# A nanobody against a Bacillota Impact N-terminal domain

## The starting design and how it sat

The starting design was a nanobody (VHH) modelled against an Impact N-terminal domain-containing protein from Bacillota. All structures and effects on binding described here are a model's predictions, plausible but never measured.

Target sequence: MNYKTIKNDGIFEEEIKKSRFICQLKRVDTEEEGRQFIAQIKKEHYKATHSCSAMIIGEHAEIKRSSDDGEPSGTAGVPMLTVLEKQGLTNVVAVVTRYFGGIKLGAGGLIRAYSGSVANALKENWSS

Starting nanobody: EVQLVESGGGLVQAGGSLRLSCVASGINSGDLNAAWYRQPPGNERDWVATIIRGRILYADSVKGRFTVSRDNAKNTLYLQMNSLEPEDTATYYCWDIVEHIWGQGTLVTVSS

The two are predicted to dock like this:
């Protein structure tokens, strides 16, 4: 059956206004696998300020989930999910972990940072 | 290739109104997910408002005065600016969330 997903698991890291943003992509087949990956990342990065997530599951992208993990509502998970959805992907989970660097980005800055982190991780993983 | 073109800027007196447009081209069918930013003279770009998946978020400095709307049939994002103040003087930019691209900007000057 034909559906589009990431070629390989991937990682991308960048610094924006002193905050570290680490995006990790994983191919998963079920929502439970996605939740397990999110839990694993949160455990590994337990000192991070946020580990925001988005996932799309199913041959027809029928399951879509996102979490802001303490960022202001709609500023992290939804931007991440939107990038995954508009790239036509499914069976993928993205987790963006933020280590707060002391400078607030505001809602617009967060939307830009989280969507950009996923977009850049996809470009690194997809095009290579 | 996705491109964004802003228009509608100009000179307006304090208390006045302007409506900006951002026309997107090269986008596949579907809703535009985009933001308005502004760059005051000699300053960095500041976030103004975002529309994503039908949800609209505003910077505190423009809440109640600015309104974002979208015409998906025309791939156009609008920024209605009311009760303009001299501090709103800036070049206003449209930014696409998915493709991470900017338009060329449109200048708004608010005179006292």
């Amino acid at each position: 059956m034909n559906y589009k997903t990431i070629k390989n698991d991937g990682i991308f890291e960048e610094e924006i206004k002193k905050s570290r943003f680490i995006c990790q992509l994983k191919r998963v087949d079920t929502e439970e696998e996605g939740r397990q990956f999110i839990a694993q990342i949160k455990k590994e990065h337990y000192k991070a300020t946020h580990s925001c997530s988005a996932m799309i599951i199913g041959e027809h992208a029928e399951i879509k989930r996102s979490s802001d993990d303490g960022e202001p509502s709609g500023t992290a998970g939804v931007p991440m999910l939107t990038v995954l959805e508009k790239q036509g992907l499914t069976n993928v989970v993205a987790v963006v972990t933020r280590y707060f660097g002391g400078i607030k980005l505001g809602a617009g800055g967060l939307i830009r940072a989280y969507s950009g982190s996923v977009a850049n991780a996809l470009k690194e993983n997809w095009s290579s | 290739e996705v491109q964004l073109v802003e228009s509608g800027g100009g000179l307006v007196q304090a208390g006045g109104s302007l409506r900006l447009s951002c026309v997107a081209s090269g986008i596949n069918s579907g809703d535009l997910n985009a933001a308005w930013y502004r760059q005051p003279p000699g300053n960095e770009r500041d976030w103004v408002a975002t529309i994503i998946r039908g949800r609209i978020l505003y910077a505190d400095s423009v809440k109640g005065r600015f309104t974002v709307s979208r015409d998906n049939a025309k791939n156009t994002l609008y920024l209605q600016m009311n009760s303009l103040e001299p501090e709103d003087t800036a070049t206003y930019y449209c930014w696409d969330i998915v493709e991470h691209i900017w338009g060329q900007g449109t200048l708004v000057t608010v005179s006292s």

Residues are numbered sequentially along each chain, without an antibody numbering scheme.

The nanobody lay across two helical stretches of the target. On the first, its Ile52 rested on target Val78, Pro79 and Thr82, Asn33 on Thr82, and Val98 on Lys86, while Arg53 formed a salt bridge with target Glu85. On the second, binder Trp47 covered target Ala107 and Gly108, Thr50 met Ile111, Trp95 and Trp102 lay against Arg112, and His100 sat on Gly116.

Each mutant was built on the best design so far, called the template, and compared with it.

## CDR2 beside target Ile111

Methionine in place of Leu57, in CDR2, was predicted to be tolerated, with no clear gain. Leucine had only grazed target Ile111, and the longer methionine settled against it. That closer fit was not enough to displace the template.

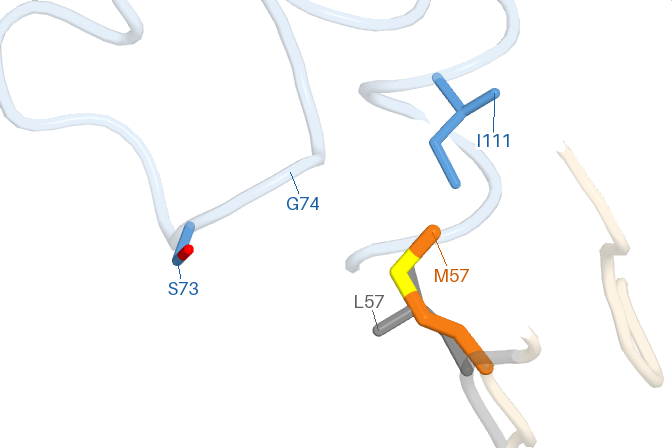
Methionine (orange) in place of Leu57 (gray), with target Ser73, Gly74 and Ile111 in blue. Here and below, any dashes link polar atoms that lie close in one sampled model; the text counts only contacts that most of the models share.

## CDR1 at target Lys86

Glutamate in place of Asp31 was predicted to boost binding. Aspartate had hardly reached target Lys86, whereas glutamate lay against it and formed a salt bridge. The extra methylene probably brought the negative charge within range. Binder Arg53 also ended up near the like charge of Lys86, but Glu31 was carried forward.

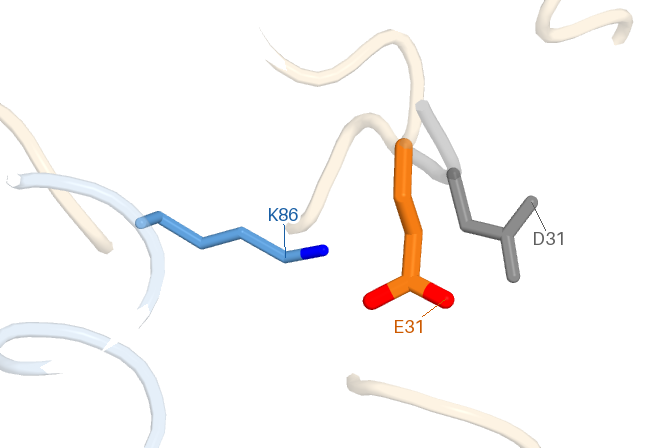
Glutamate in place of Asp31, with target Lys86.

Tyrosine in place of Ser29 was computed to be favorable and joined the template. Both side chains touched target Lys86. An aromatic ring offers more surface to a lysine's long chain, though the contacts themselves did not explain the gain.

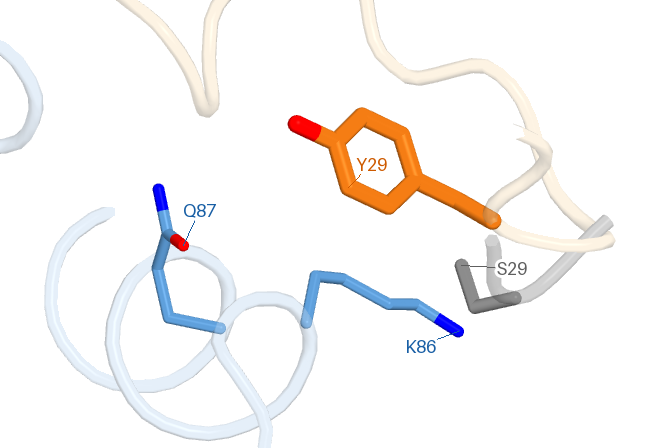
Tyrosine in place of Ser29, with target Lys86 and Gln87.

## CDR3 across the helices

Arginine in place of Trp95, together with alanine in place of Val98, was predicted to be severely damaging. The tryptophan had lain against target Arg112 and the valine against Lys86 and Gln87, but the mutant could not be placed on the target with confidence. A positive charge facing Arg112 and lost nonpolar surface were both plausible causes, which this pair could not separate.

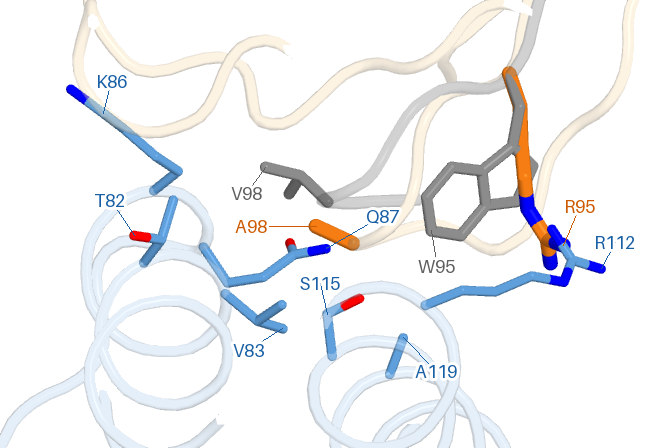
Arginine in place of Trp95 and alanine in place of Val98, overlaid on the template's pose, with target Lys86, Gln87 and Arg112.

Glutamine in place of His100 was predicted to be advantageous. Histidine had touched target Arg112 and Gly116. Glutamine stayed on Gly116, reached Ala119 and formed a hydrogen bond with Ser115, so a flexible amide seemed to suit this patch of small residues. Gln100 was kept, despite the loss of a backbone hydrogen bond between binder Glu99 and target Lys123.

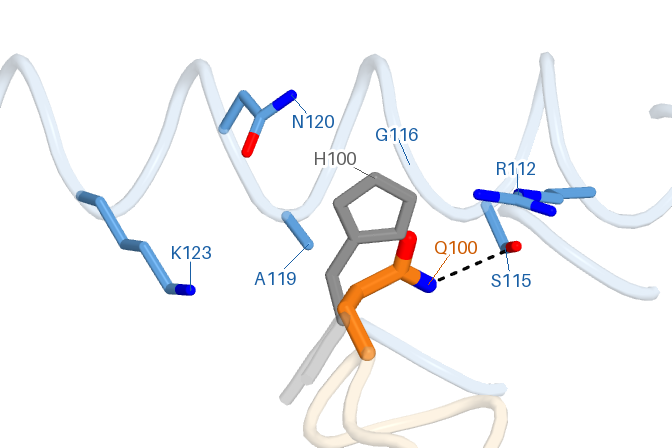
Glutamine in place of His100, with target Arg112, Ser115, Gly116 and Ala119.

## CDR2 from target Glu85 to the Ser73 loop

Histidine in place of Arg53 was predicted to diminish binding. Arginine had rested on target Thr82 and paired with Glu85, while histidine merely brushed these two and Val78. Shorter and mostly neutral, it lost the salt bridge, which apparently mattered more than relief from the like charge of target Lys86.

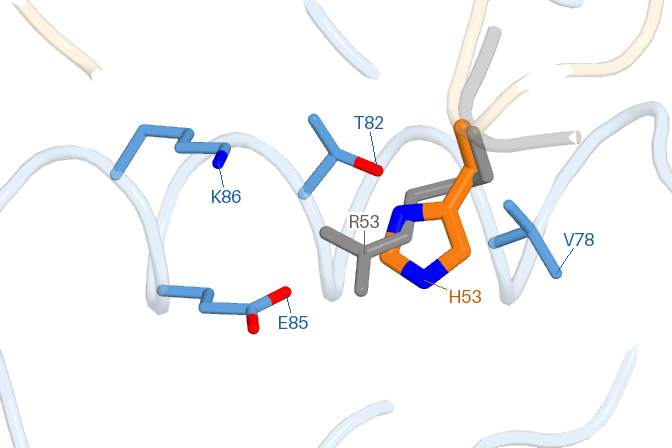
Histidine in place of Arg53, with target Val78, Thr82, Glu85 and Lys86.

Aspartate in place of Arg55 was computed to be about neutral, and the template stood. Arginine's hydrogen bond to the backbone of target Ser73 disappeared, and aspartate found no lasting partner. Binder Ile52 gained contact with target Thr82. Since even a charge reversal was tolerated, the bond to this loop probably contributed little.

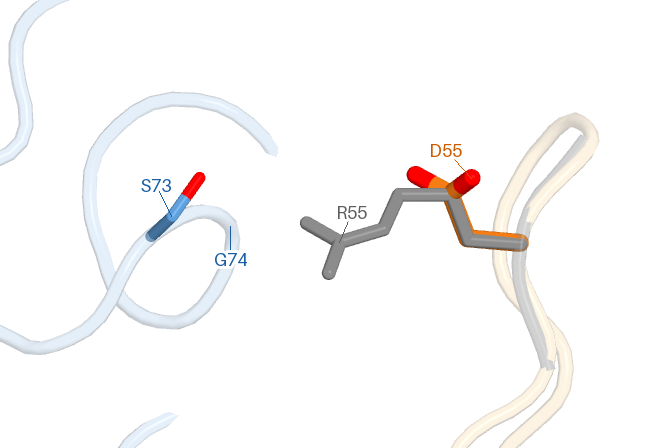
Aspartate in place of Arg55, with target Ser73 and Gly74.

Methionine in place of Leu57, now on the template carrying Tyr29, Glu31 and Gln100, was computed to be unfavorable. It again lay against target Ile111, but other contacts shifted. Among the gains, binder Tyr37 bonded to the backbone of target Gly108 and binder Glu44 paired with target Lys17. Meanwhile binder Arg55 and Val98 let go of target Ser73 and Gln87, respectively. This mixed exchange gave no clear reason for the decline.

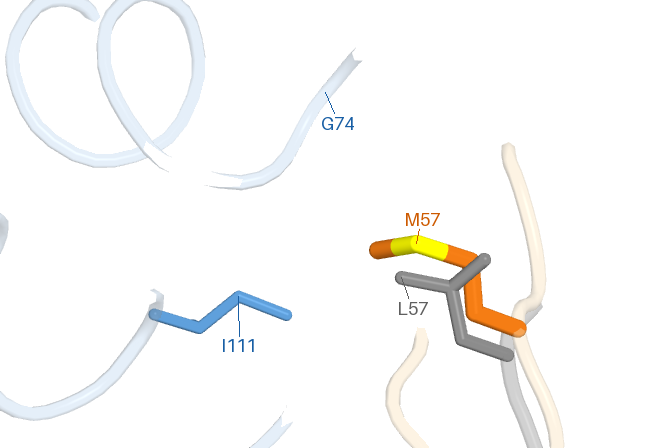
Methionine in place of Leu57, with target Gly74 and Ile111.

## CDR1 and CDR2 along the Val78 to Lys86 helix

Asparagine in place of Tyr29 was predicted to be tolerated. Like tyrosine, it lay against target Lys86, suggesting that a ring was not required there. With nothing gained, the template retained Tyr29.

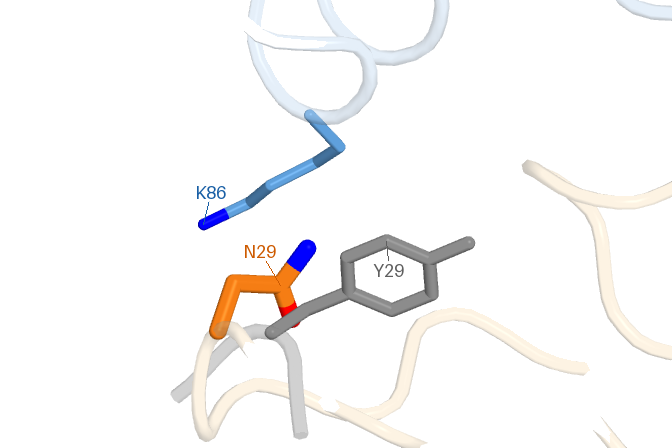
Asparagine in place of Tyr29, with target Lys86.

Isoleucine in place of Arg53 was predicted to diminish binding sharply. It touched target Thr82 and Glu85, but put a hydrocarbon beside a carboxylate that had previously had a charged partner. Binder Arg55 also lost its bond to target Ser73, and new contacts from binder Tyr37 and Ile97 did not compensate. As with histidine, the missing salt bridge was the likely cost.

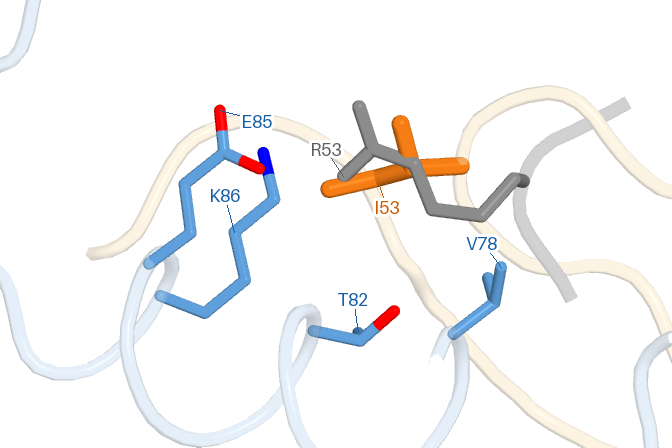
Isoleucine in place of Arg53, with target Val78, Thr82, Glu85 and Lys86.

For arginine in place of Ile52, the computed effect was strongly unfavorable. Isoleucine had covered target Val78 and Pro79, and the mutant had no reliable binding pose. A long, charged side chain was presumably a poor match for that nonpolar spot.

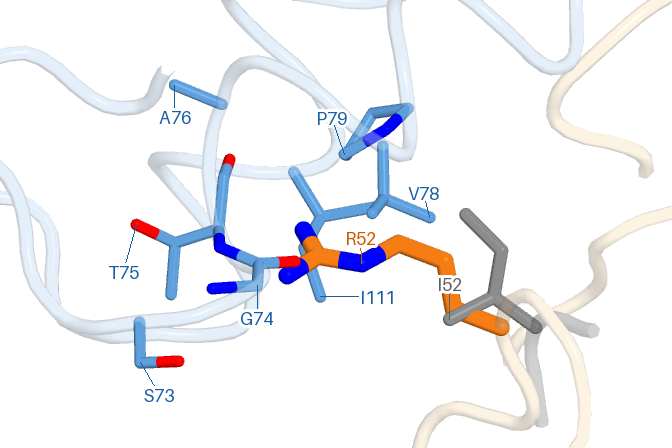
Arginine in place of Ile52, overlaid on the template's pose, with target Val78, Pro79 and their neighbors.

A mutant with phenylalanine in place of Tyr29 and lysine in place of Arg55 was predicted to be damaging. Neither new residue held a consistent contact, so the earlier ones with target Lys86 and Ser73 were both gone. Because aspartate at binder position 55 had given up the Ser73 bond harmlessly, suspicion fell more on position 29, though neither change was tested alone.

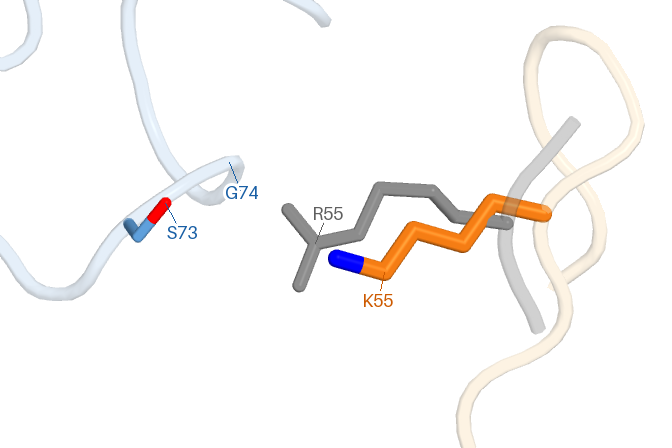
Lysine in place of Arg55, with target Ser73 and Gly74.

Asparagine in place of Arg53, combined with glutamine in place of Val98, was computed to be highly unfavorable. Asn53 touched only target Val78, leaving Glu85 without its salt bridge. Gln98 kept target Lys86 but traded Gln87 for Thr82, and binder Gln100 slipped off target Gly116. The result agreed with the other replacements of Arg53, although Gln98 may have shared the blame.

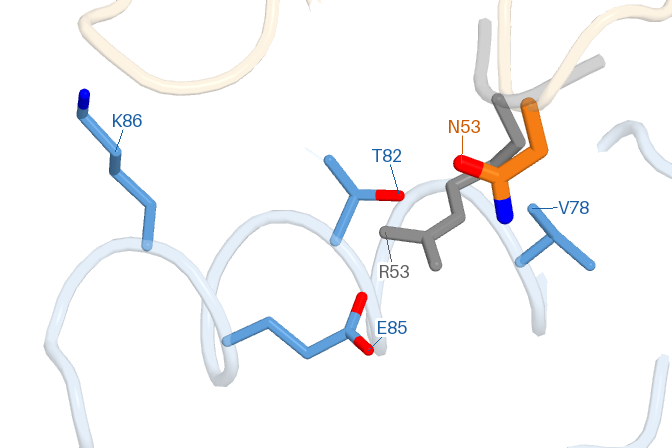
Asparagine in place of Arg53, with target Val78, Thr82, Glu85 and Lys86.

Serine in place of Asn33, with leucine in place of Val98, was predicted to weaken binding greatly. Asparagine had sat against target Thr82, whereas serine only skimmed Thr82 and Lys86. Leucine kept valine's contacts with target Lys86 and Gln87. Binder Glu31, Ile52 and Ile97 even gained contacts, so the size of the drop was not evident from the interface.

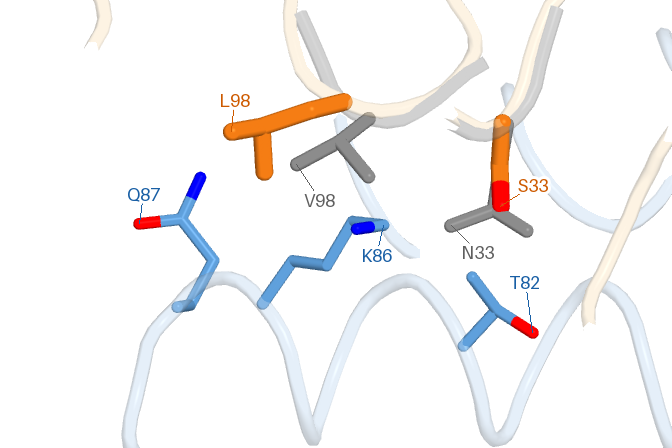
Serine in place of Asn33 and leucine in place of Val98, with target Thr82, Lys86 and Gln87.

On its own, serine in place of Asn33 was predicted to be damaging, though less so than the pair. Serine again seemed too short to cover target Thr82. Binder Arg53 also left that threonine, while Ile52 moved onto it. The comparison implied that Leu98 had added a cost in the double mutant, perhaps through its greater bulk.

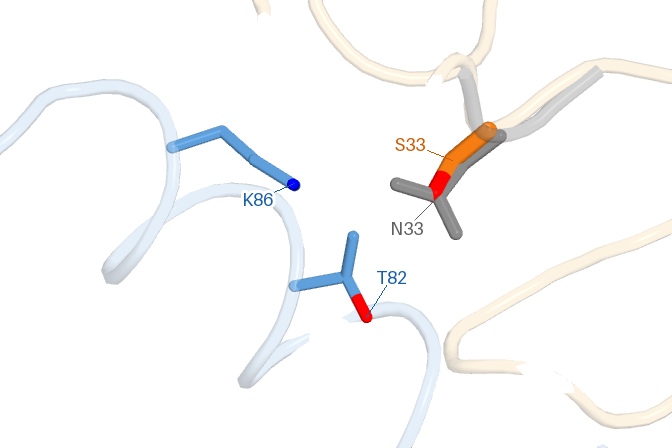
Serine in place of Asn33, with target Thr82 and Lys86.

## CDR2 around target Gly74 and Ile111

Asparagine in place of Gly54, together with phenylalanine in place of Leu57, was predicted to be advantageous, and both entered the template. Position 54 had no persistent target contact before or after. Phe57 spread over target Gly74, Ala107 and Ile111, where leucine had just grazed Ile111. Binder Arg55 lost its bond to target Ser73, and Gln100 left target Gly116. A broad ring may suit this nonpolar surface better than leucine or methionine, but no mutant separated its effect from that of Asn54.

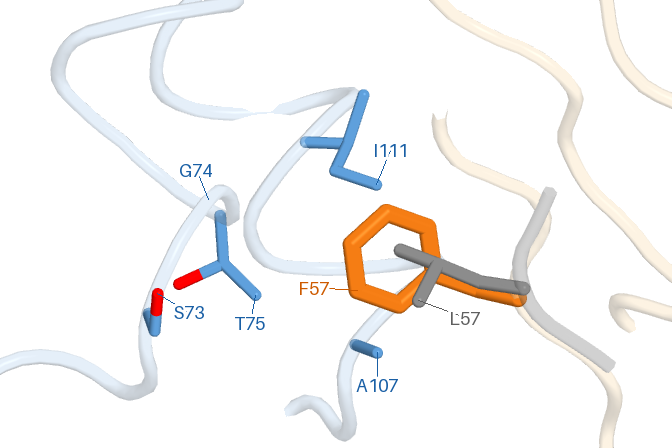
Phenylalanine in place of Leu57, with target Gly74, Ala107 and Ile111.

Valine in place of Ile52 was computed to make little difference and was not adopted. Firm contact with target Val78 and Pro79 gave way to light touches on those two and on Gly74, Thr82 and Ile111. Binder Arg53 moved onto target Val78 and Arg55 regained its bond to target Ser73, possibly offsetting the smaller side chain.

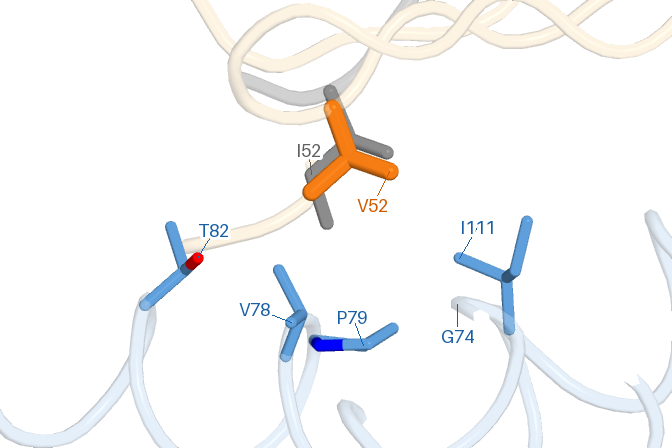
Valine in place of Ile52, with target Gly74, Val78, Pro79, Thr82 and Ile111.

## The resulting interface

The best design overall carried Tyr29, Glu31, Asn54, Phe57 and Gln100. It was predicted to bind far better than the starting nanobody, with a confidently modelled interface.

Final nanobody: EVQLVESGGGLVQAGGSLRLSCVASGINYGELNAAWYRQPPGNERDWVATIIRNRIFYADSVKGRFTVSRDNAKNTLYLQMNSLEPEDTATYYCWDIVEQIWGQGTLVTVSS

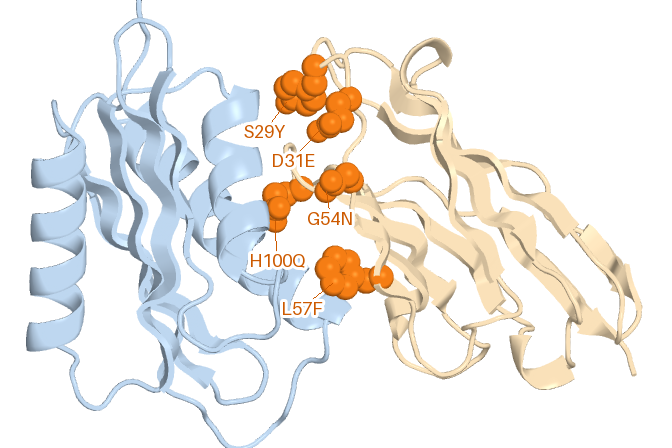
The final complex, with the target in pale blue, the binder in pale orange and the side chains that differ from the start as orange spheres.

On the first helix, the predictions favored complementary charges: arginine at binder position 53 for target Glu85, and glutamate at 31 for target Lys86. They also favored a branched nonpolar residue at 52 over target Val78 and Pro79, asparagine at 33 against target Thr82, and tyrosine or asparagine at 29 beside Lys86. Valine remained the preferred residue at 98, although its alternatives appeared only in double mutants.

On the second helix, the predictions favored glutamine at binder position 100 for target Ser115 and, alongside Asn54, phenylalanine at 57 over target Ala107 and Ile111. Binder Trp95 and Trp102 stayed on target Arg112, and Trp47 and Thr50 completed the surface, but none of these four was tested singly.

The changes to avoid, by these predictions, were giving up the Arg53 salt bridge, putting arginine at 52, shortening Asn33 to serine, and replacing Trp95 and Val98 together with arginine and alanine. The hydrogen bond to target Ser73 appeared dispensable, and added contacts alone did not reliably signal better predicted binding.